# Editing a minibinder against a pear agglutinin domain

The surface covered by the binder was a patch of strands and neighbouring loops on an agglutinin domain-containing protein from the hybrid pear Pyrus ussuriensis x Pyrus communis. The binder was a 63-residue miniprotein with three helices. All structures and outcomes here were inferred from computational predictions, and none was measured.

Target sequence: MATTLSSPFKWKSNNKRYLRLHGGEIRNQDGILEFTREDSSLIFTKEISQNYSECVNQIEWFHKHSEANCYLKVEQKEEGWLIVATAHTPNDDKDDENCTLFTPEKPDIVKPNTFRIRHAQNNLYLRPQKLEQYGLDAALCAVSSKPDDTGEVDVFTITGS

Starting binder: QHLFLLFFLFIDGEVDPDDDAAYAAAFERFLKKGKFKPKVVAVLRREYREYRREYRRAIRRRQ

Predicted starting complex, target first:
Amino acid sequence: MATTLSSPFKWKSNNKRYLRLHGGEIRNQDGILEFTREDSSLIFTKEISQNYSECVNQIEWFHKHSEANCYLKVEQKEEGWLIVATAHTPNDDKDDENCTLFTPEKPDIVKPNTFRIRHAQNNLYLRPQKLEQYGLDAALCAVSSKPDDTGEVDVFTITGS
Amino acid sequence: QHLFLLFFLFIDGEVDPDDDAAYAAAFERFLKKGKFKPKVVAVLRREYREYRREYRRAIRRRQ
């Protein structure tokens, strides 16, 4: 069970691309997400896990794509773990690969609106990744067990506009 | 540590971290909306003070 603490937001990569559904709203059946140059009409909502009653131990949230009305989850592909907006209900079971929880992490104390994000089940950091099989230059994927300190490709900017 | 991340999610980048009064006001709104128990509020207030101290230190170091 989740609690929403903030309004919808936009999700940007470190190279100022906006996260959106691939192919637009009409073609969102596969739920694939991509970063593009277009200022996003895409709205995400953060929902906080009901585990907040144990606040000292962990804080995680569900990401929901408001235009698709679906929660984000991972799907295993030949190229790795792709993030898709296809889950119709939240799943807070961290042992389930269909888990829809994501764990935020602060990369820079000076920039409070930036985050690294891990999928709670596999603990892999999210980043844009080229998926040649799908013709996507910048799909959202769970890729690395360690933060990218040099390129910071796994650092996102979250804004409420 | 992890608890304080809820505050960052709450402000959503809408508050200038160099404006101390605005930041403090946002933190108080966060506490009110979260309806945390008193023991948790005490922890959050401590973490807020530590964060602001570290922020000021980091800003000076980067200039």

Each step was applied to the parent sequence, meaning the best design up to that point. Edits always refer to binder residues.

## Step 1: L5→A

Binder L5, in helix 1, rested against target P104 and K106. The L5→A variant was predicted to be neither a stronger nor a weaker binder than the parent sequence, and was not kept. Alanine still reached P104 but lost K106, while binder L9 picked up target I158. The full length of leucine appeared dispensable here.

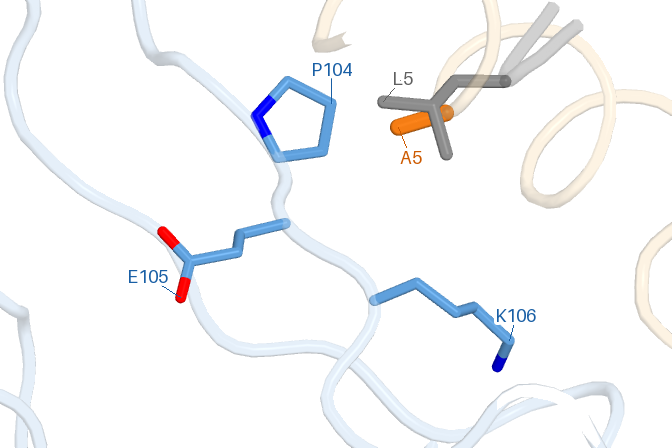
L5→A beside target P104, E105 and K106, with the old side chain in gray, the new one in orange and target residues in blue. Throughout, dashed lines are the polar contacts of just the one model drawn; the discussion ignores those that don't recur across predictions.

## Step 2: L6→A, Y51→F, A58→L, R62→M

Binder L6, in helix 1, lay against target I48. In helix 3, Y51 touched target I109, A58 grazed I109 and V110, and R62 leaned on V110 while forming a salt bridge to D108. The predicted call was worse, and the edits were dropped. The variant could not be placed reliably on the target. Shortening L6 and removing the salt bridge were both plausible costs, but neither was isolated.

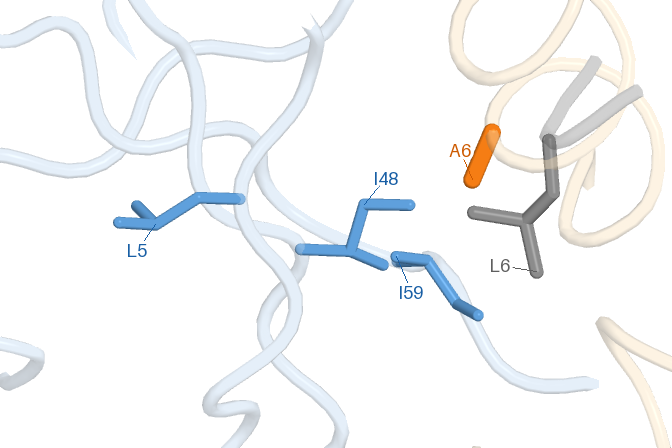
L6→A near target L5, I48 and I59.

## Step 3: L5→E, Y55→N

Binder L5 met target P104 and K106, and Y55, in helix 3, covered target V110. Probably, this pair left the binder holding the target less tightly, so the parent sequence stood. No dependable bound arrangement emerged. Both edits put polar groups where hydrophobic packing had been, which may have carried a desolvation cost.

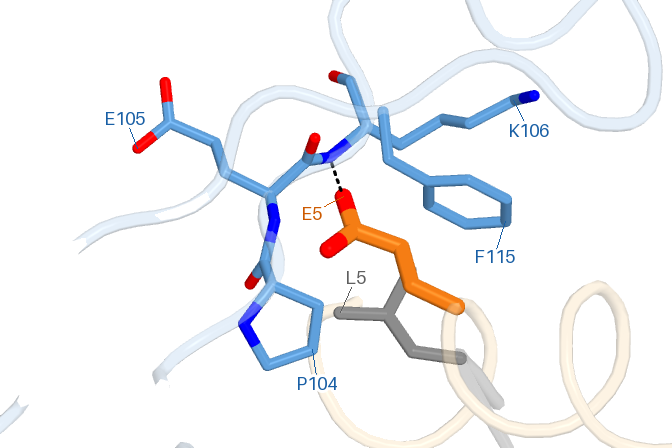
L5→E near target P104, E105, K106 and F115.

## Step 4: L5→Q, F10→V, D12→W, Y55→V

Binder L5 and Y55 had the same partners as before. F10, in helix 1, brushed target L5, and D12, in the following loop, formed a salt bridge with target K46. The variant was predicted to engage the target less strongly than the parent sequence did, and was discarded. Its position on the target was uncertain. Like step 3, it replaced L5 with a polar residue and removed the ring at 55, although the blame could not be assigned.

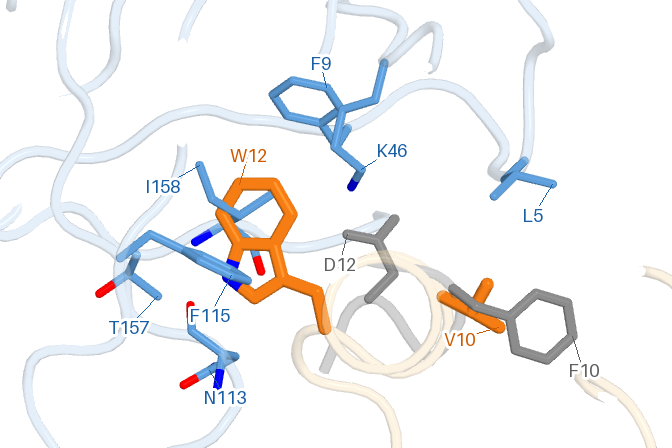
D12→W and F10→V, with the variant laid onto the parent's pose, near target L5, F9, K46, N113, F115, T157 and I158.

## Step 5: L6→Q

Binder L6 packed against target I48. Carrying L6→Q, the binder was expected to bind like the parent sequence, which stayed in place. Glutamine touched both K46 and I48, and the binder shifted: L9 gained target I158 and F36 gained target L5, while F8 lost target F115. These gains and losses may have cancelled out.

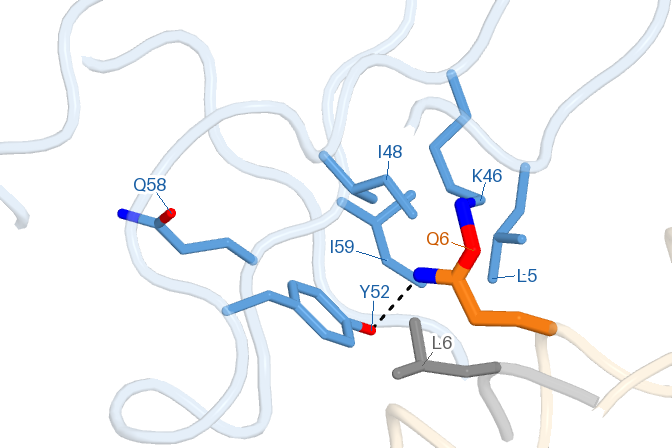
L6→Q among target L5, K46, I48, Y52, Q58 and I59.

## Step 6: A58→L

Binder A58, in helix 3, only just reached target I109 and V110. The A58→L variant came out neither stronger nor weaker in the prediction and was set aside. Leucine settled against both residues, so there was room for it, but the added packing brought no evident benefit. This edit alone was unlikely to explain step 2.

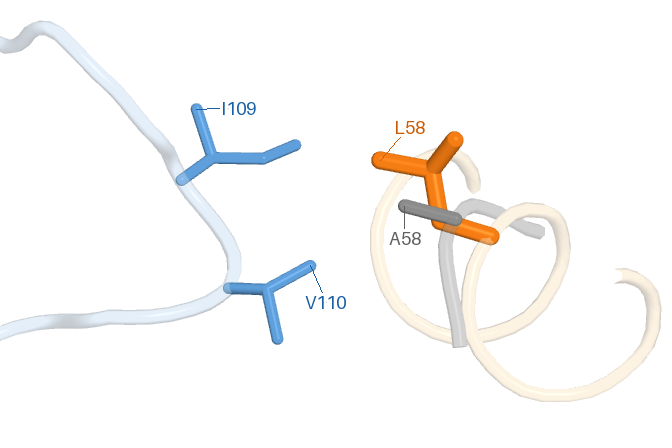
A58→L beside target I109 and V110.

## Step 7: L3→F, F8→T, E14→S, E54→L

In helix 1, binder L3 had no stable partner, while F8 sat against target K106, P112 and F115. Binder E14, in a loop, grazed target G160, and binder E54, in helix 3, grazed target I109. The computed call was no difference, and none of the edits was kept. The binder moved, with T8 retaining only F115 and neither F3 nor S14 holding a contact. New packing of binder L54 on target I109 and binder F36 on target Q50 may have offset the lost ring.

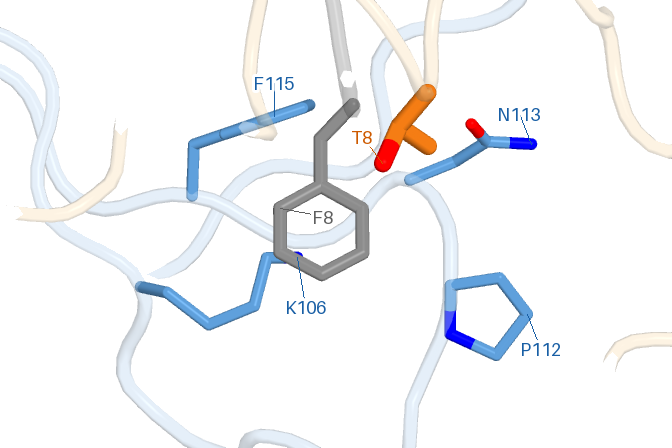
F8→T near target K106, P112, N113 and F115.

## Step 8: K33→F

Binder K33, in helix 2, made slight contact with target L5. Probably, K33→F left the binder holding the target just as tightly, and the parent sequence was unchanged. The ring lay on target T3 and L5. As in step 6, extra hydrophobic contact was not enough by itself.

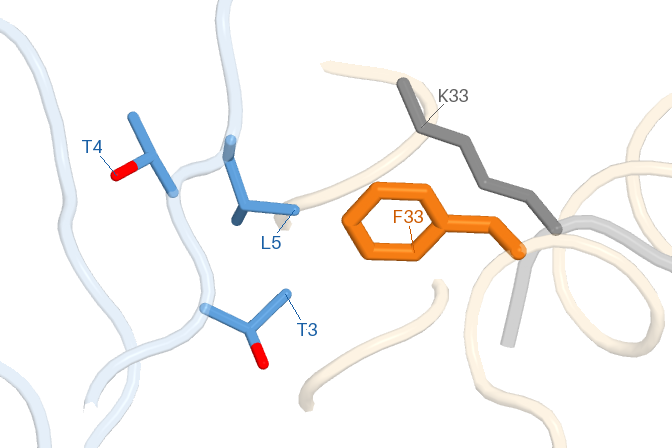
K33→F beside target T3, T4 and L5.

## Step 9: H2→P, D12→P

Binder H2, at the start of helix 1, skimmed target N57, and loop residue D12 paired with target K46. The variant was predicted to engage the target more strongly than the parent sequence did, and became the new parent. P2 packed against target N57 and I59, whereas P12 gave up the salt bridge and held no steady contact. Proline restricts the backbone and is well tolerated in a helix's first turn, so either edit may have helped by fixing the local shape.

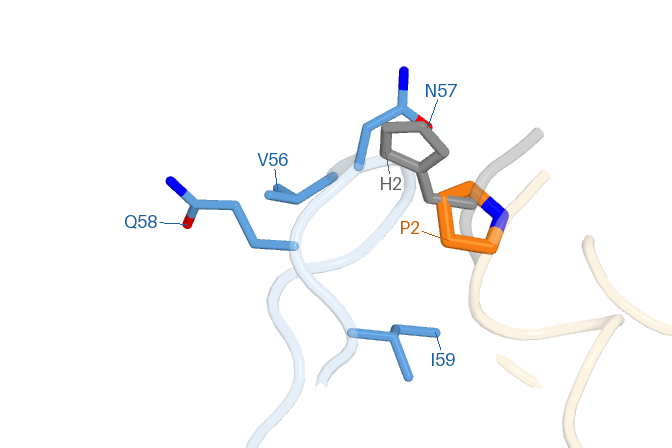
H2→P near target V56, N57, Q58 and I59.

## Step 10: L6→Q, F8→M, I11→L, V43→I

Binder L6 now touched target I48 and I59, and F8 touched K106, P112 and F115. Loop residue I11 grazed target N113 and G160, while V43, in helix 3, had no lasting contact. With these edits, the binder was expected to bind better than the parent sequence, and all were carried forward.

Q6 and M8 kept their predecessors' partners, I43 still had none, and L11 formed a backbone-to-backbone hydrogen bond with target G160. Elsewhere, binder L9 gained target P104, F10 gained target S7, and Y51 hydrogen-bonded to the backbone of target I109, though K33 left target L5. Leucine, unbranched at the beta carbon, may have let the loop sit more closely, but its contribution was not isolated.

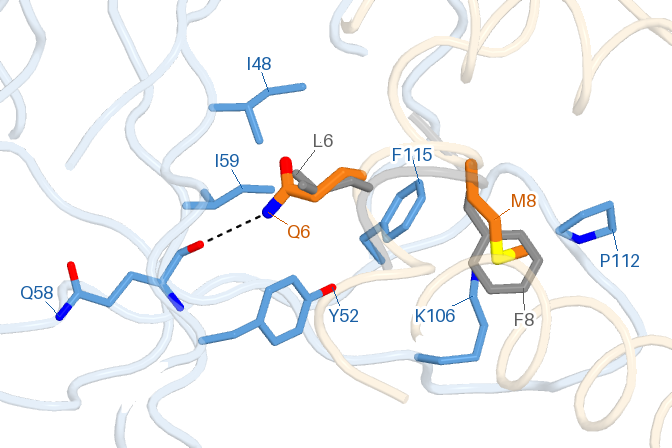
L6→Q and F8→M among target I48, Y52, Q58, I59, K106, P112 and F115.

## Step 11: Y23→F

Binder Y23, in helix 2, lay just within reach of target P112. Of the two sequences, the Y23→F variant was the stronger predicted binder, and it became the parent. F23 packed against P112, as did binder L11, whose backbone also gained a hydrogen bond to target N113. Removing the hydroxyl probably let the ring and the loop close around the nonpolar proline.

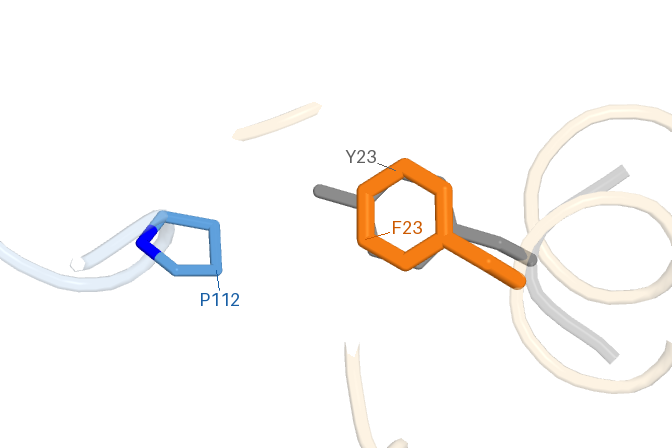
Y23→F beside target P112.

## Step 12: Q6→I, R62→N

Binder Q6 touched target I48 and C55 and hydrogen-bonded to N57. R62 still bridged to target D108 and rested on V110. The predicted call was better, and both edits were kept. I6 lay against target K46, binder L3 gained target V56, and N62 merely grazed V110. Isoleucine may have suited the aliphatic stem of K46, though the edits were not separated. The D108 salt bridge was evidently dispensable in this design.

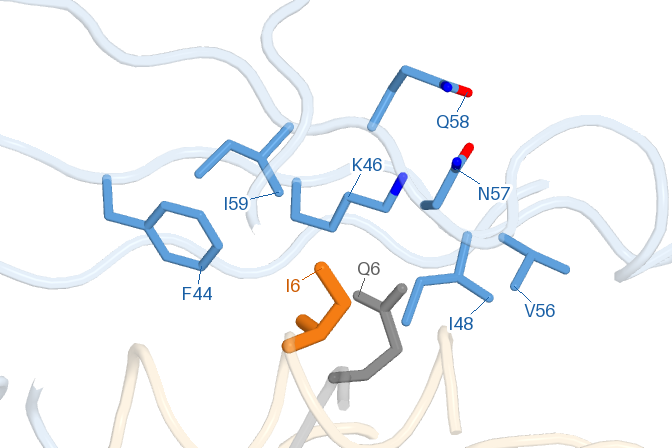
Q6→I among target F44, K46, I48, V56, N57, Q58 and I59.

## Step 13: L3→M, L11→I, K33→N, E54→K

Binder L3 packed on target Y52 and V56, and L11 touched target P112 while its backbone bonded to N113 and G160. Binder K33 grazed target L5, and binder E54 lay on target I109. These edits probably left the binder less tightly bound, and they were dropped. M3 only brushed target V56 and N57, and I11 kept just the G160 bond, while binder L9 gained target K46. Since N33 and K54 preserved the old contacts, positions 3 and 11 were the likelier causes.

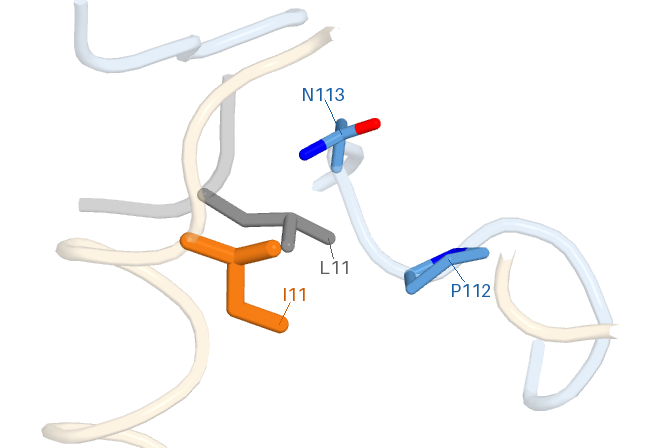
L11→I near target P112 and N113.

## Step 14: F10→E, P17→F, G34→T, F36→D

Binder F10 covered target L5, S7 and F44, and loop residue P17 touched target P112. G34, in helix 2, grazed target T3 and L5, while loop residue F36 lay across T3, L5 and I48. The variant was predicted to engage the target far less strongly than the parent sequence did, and was discarded.

E10 hydrogen-bonded to target S7 and kept L5 but lost F44, and D36 made only a hydrogen bond to T3. F17 stayed on P112 and T34 met T3. Binder L3, M8 and L9 lost target V56, K106 and I59 respectively, although I6 and L9 found other contacts. Exchanging aromatic rings for carboxylates on a largely nonpolar patch was the likeliest cost.

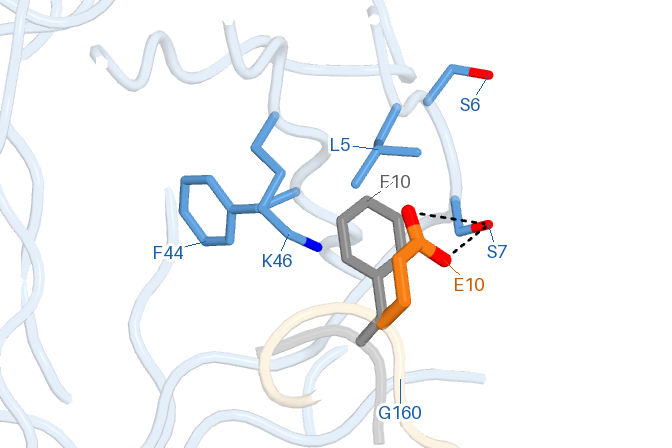
F10→E among target L5, S6, S7, F44, K46 and G160.

## Step 15: I6→Q, Y55→W

Binder I6 rested on target K46, and Y55 on target V110. Carrying both edits, the binder was expected to bind far worse than the parent sequence, which was retained. Q6 touched target I48 and bonded to the V56 backbone, and W55 spanned I109 and V110. However, binder P2, M8 and L9 lost target N57, K106 and I59 respectively. Either edit may have unsettled helix 1.

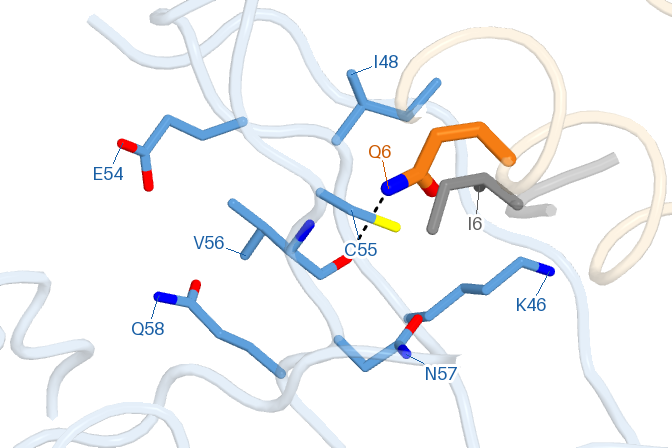
I6→Q among target K46, I48, E54, C55, V56, N57 and Q58.

## Step 16: K37→P

Binder K37, in a loop, lay along target Q50. The K37→P variant was modelled as neither stronger nor weaker, and was not adopted. Proline only skimmed target T3 and Q50, suggesting that the lysine's contact had contributed little.

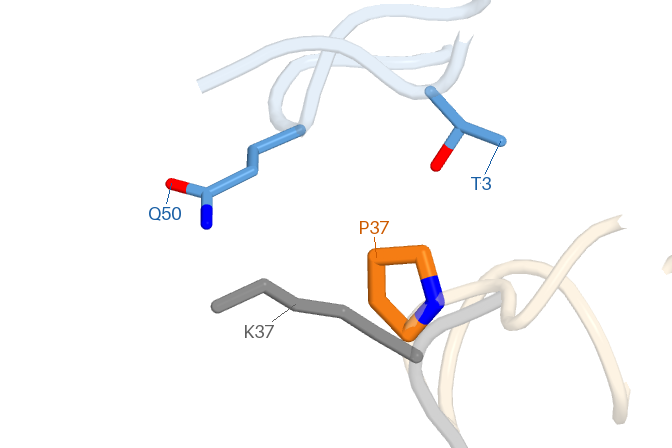
K37→P near target T3 and Q50.

## Step 17: I43→V

Binder I43, in helix 3, had come to rest on target Y52. The computed call for this reversion was no difference, so isoleucine stayed. Valine lost Y52, while binder L3 gained target C55 and F36 gained target Q50. V43→I was therefore unlikely to have driven the gain in step 10.

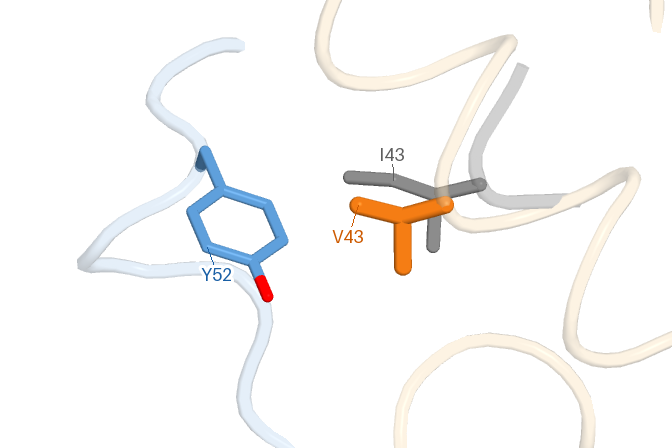
I43→V beside target Y52.

## Step 18: P12→D

Binder P12 sat lightly against target N113, G160 and S161. In the prediction, restoring aspartate left the binder holding the target far less tightly, and proline stayed. D12 grazed target S7 and did not recover its salt bridge to K46. Binder L11 lost both target P112 and the N113 hydrogen bond, L9 traded target I59 for K46, and F36 gained target Y52. This isolated edit suggested that proline mattered by shaping the loop that presented L11.

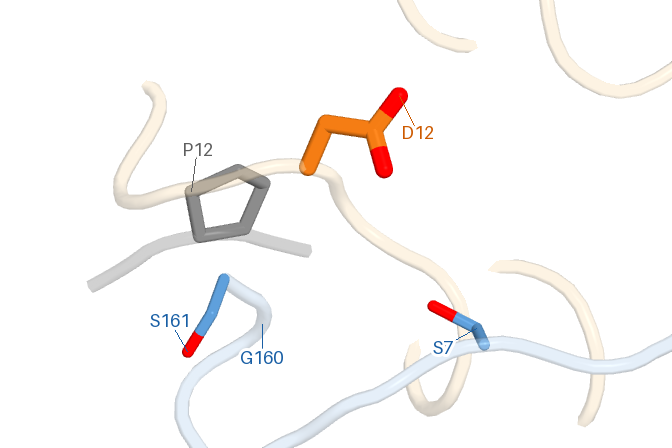
P12→D near target S7, G160 and S161.

## Step 19: I6→Q, F10→Y

Binder I6 touched target K46, and F10 touched target L5, S7 and F44. The variant was predicted to engage the target less strongly than the parent sequence did, and was not kept. Q6 met target I48 and C55 and bonded to N57, while Y10 retained only L5. Helix 1 gained contacts with target E54 and C55, but P2, L3 and L9 lost target N57, V56 and I59 respectively. The added hydroxyl may have fitted poorly, although the edit shared with step 15 also cast suspicion on I6→Q.

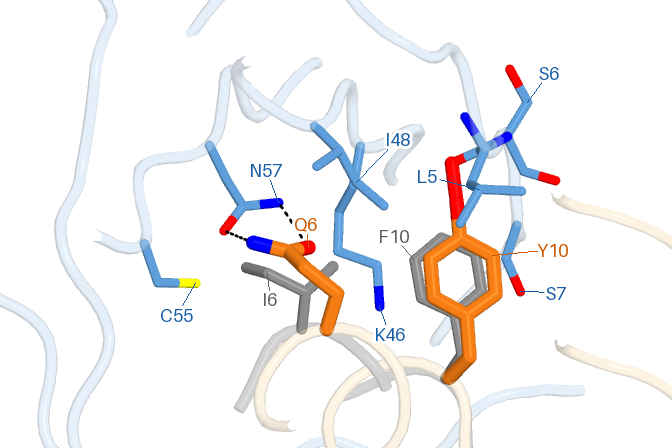
I6→Q and F10→Y among target L5, S6, S7, K46, I48, C55 and N57.

## The final design

The best design came from step 12 and carried H2→P, L6→I, F8→M, I11→L, D12→P, Y23→F, V43→I and R62→N. It was predicted to bind far better than the starting sequence, with a confidently modelled interface.

Final binder: QPLFLIFMLFLPGEVDPDDDAAFAAAFERFLKKGKFKPKVVAILRREYREYRREYRRAIRRNQ

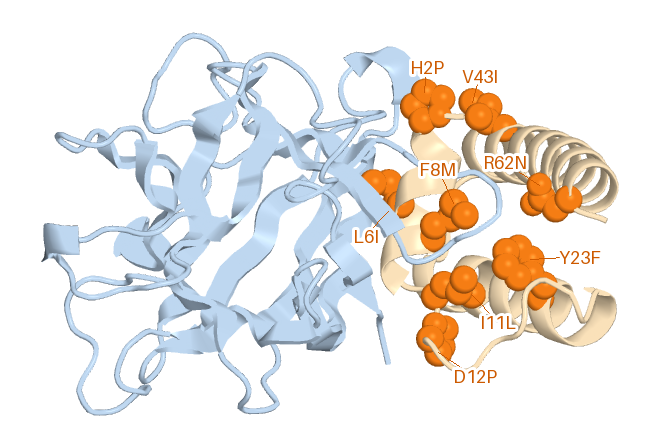
The final complex, with the target in pale blue, the binder in pale orange and side chains that differ from the start as orange spheres.

## What this target wants

The predictions favored a hydrophobic helix 1 laid against the target's strands. Binder L9, never edited, sat among target F44, I59, P104, F115 and I158. Around it, L3 met target Y52 and V56, L5 met P104 through K106, I6 met K46, and M8 met K106, P112 and F115. Phenylalanines at binder 10 and 36 covered target L5 and its surroundings, while Y51, Y55 and I59 of helix 3 held target I109 and V110.

The clearest preferences, each shown by a lone edit, were proline over aspartate at binder 12 and phenylalanine over tyrosine at 23. Both appeared to help L11 pack on target P112 and present its backbone to N113, beside its bond to G160. Proline at 2 and isoleucine at 6 were favored only alongside other edits.

The predictions argued against aspartate at 12 in the final loop and, with less certainty, against acids at 10 and 36, polar residues at 5 and replacement of Y55. Extra bulk at 33 or 58 brought no predicted gain, and neither starting salt bridge was needed in the final design.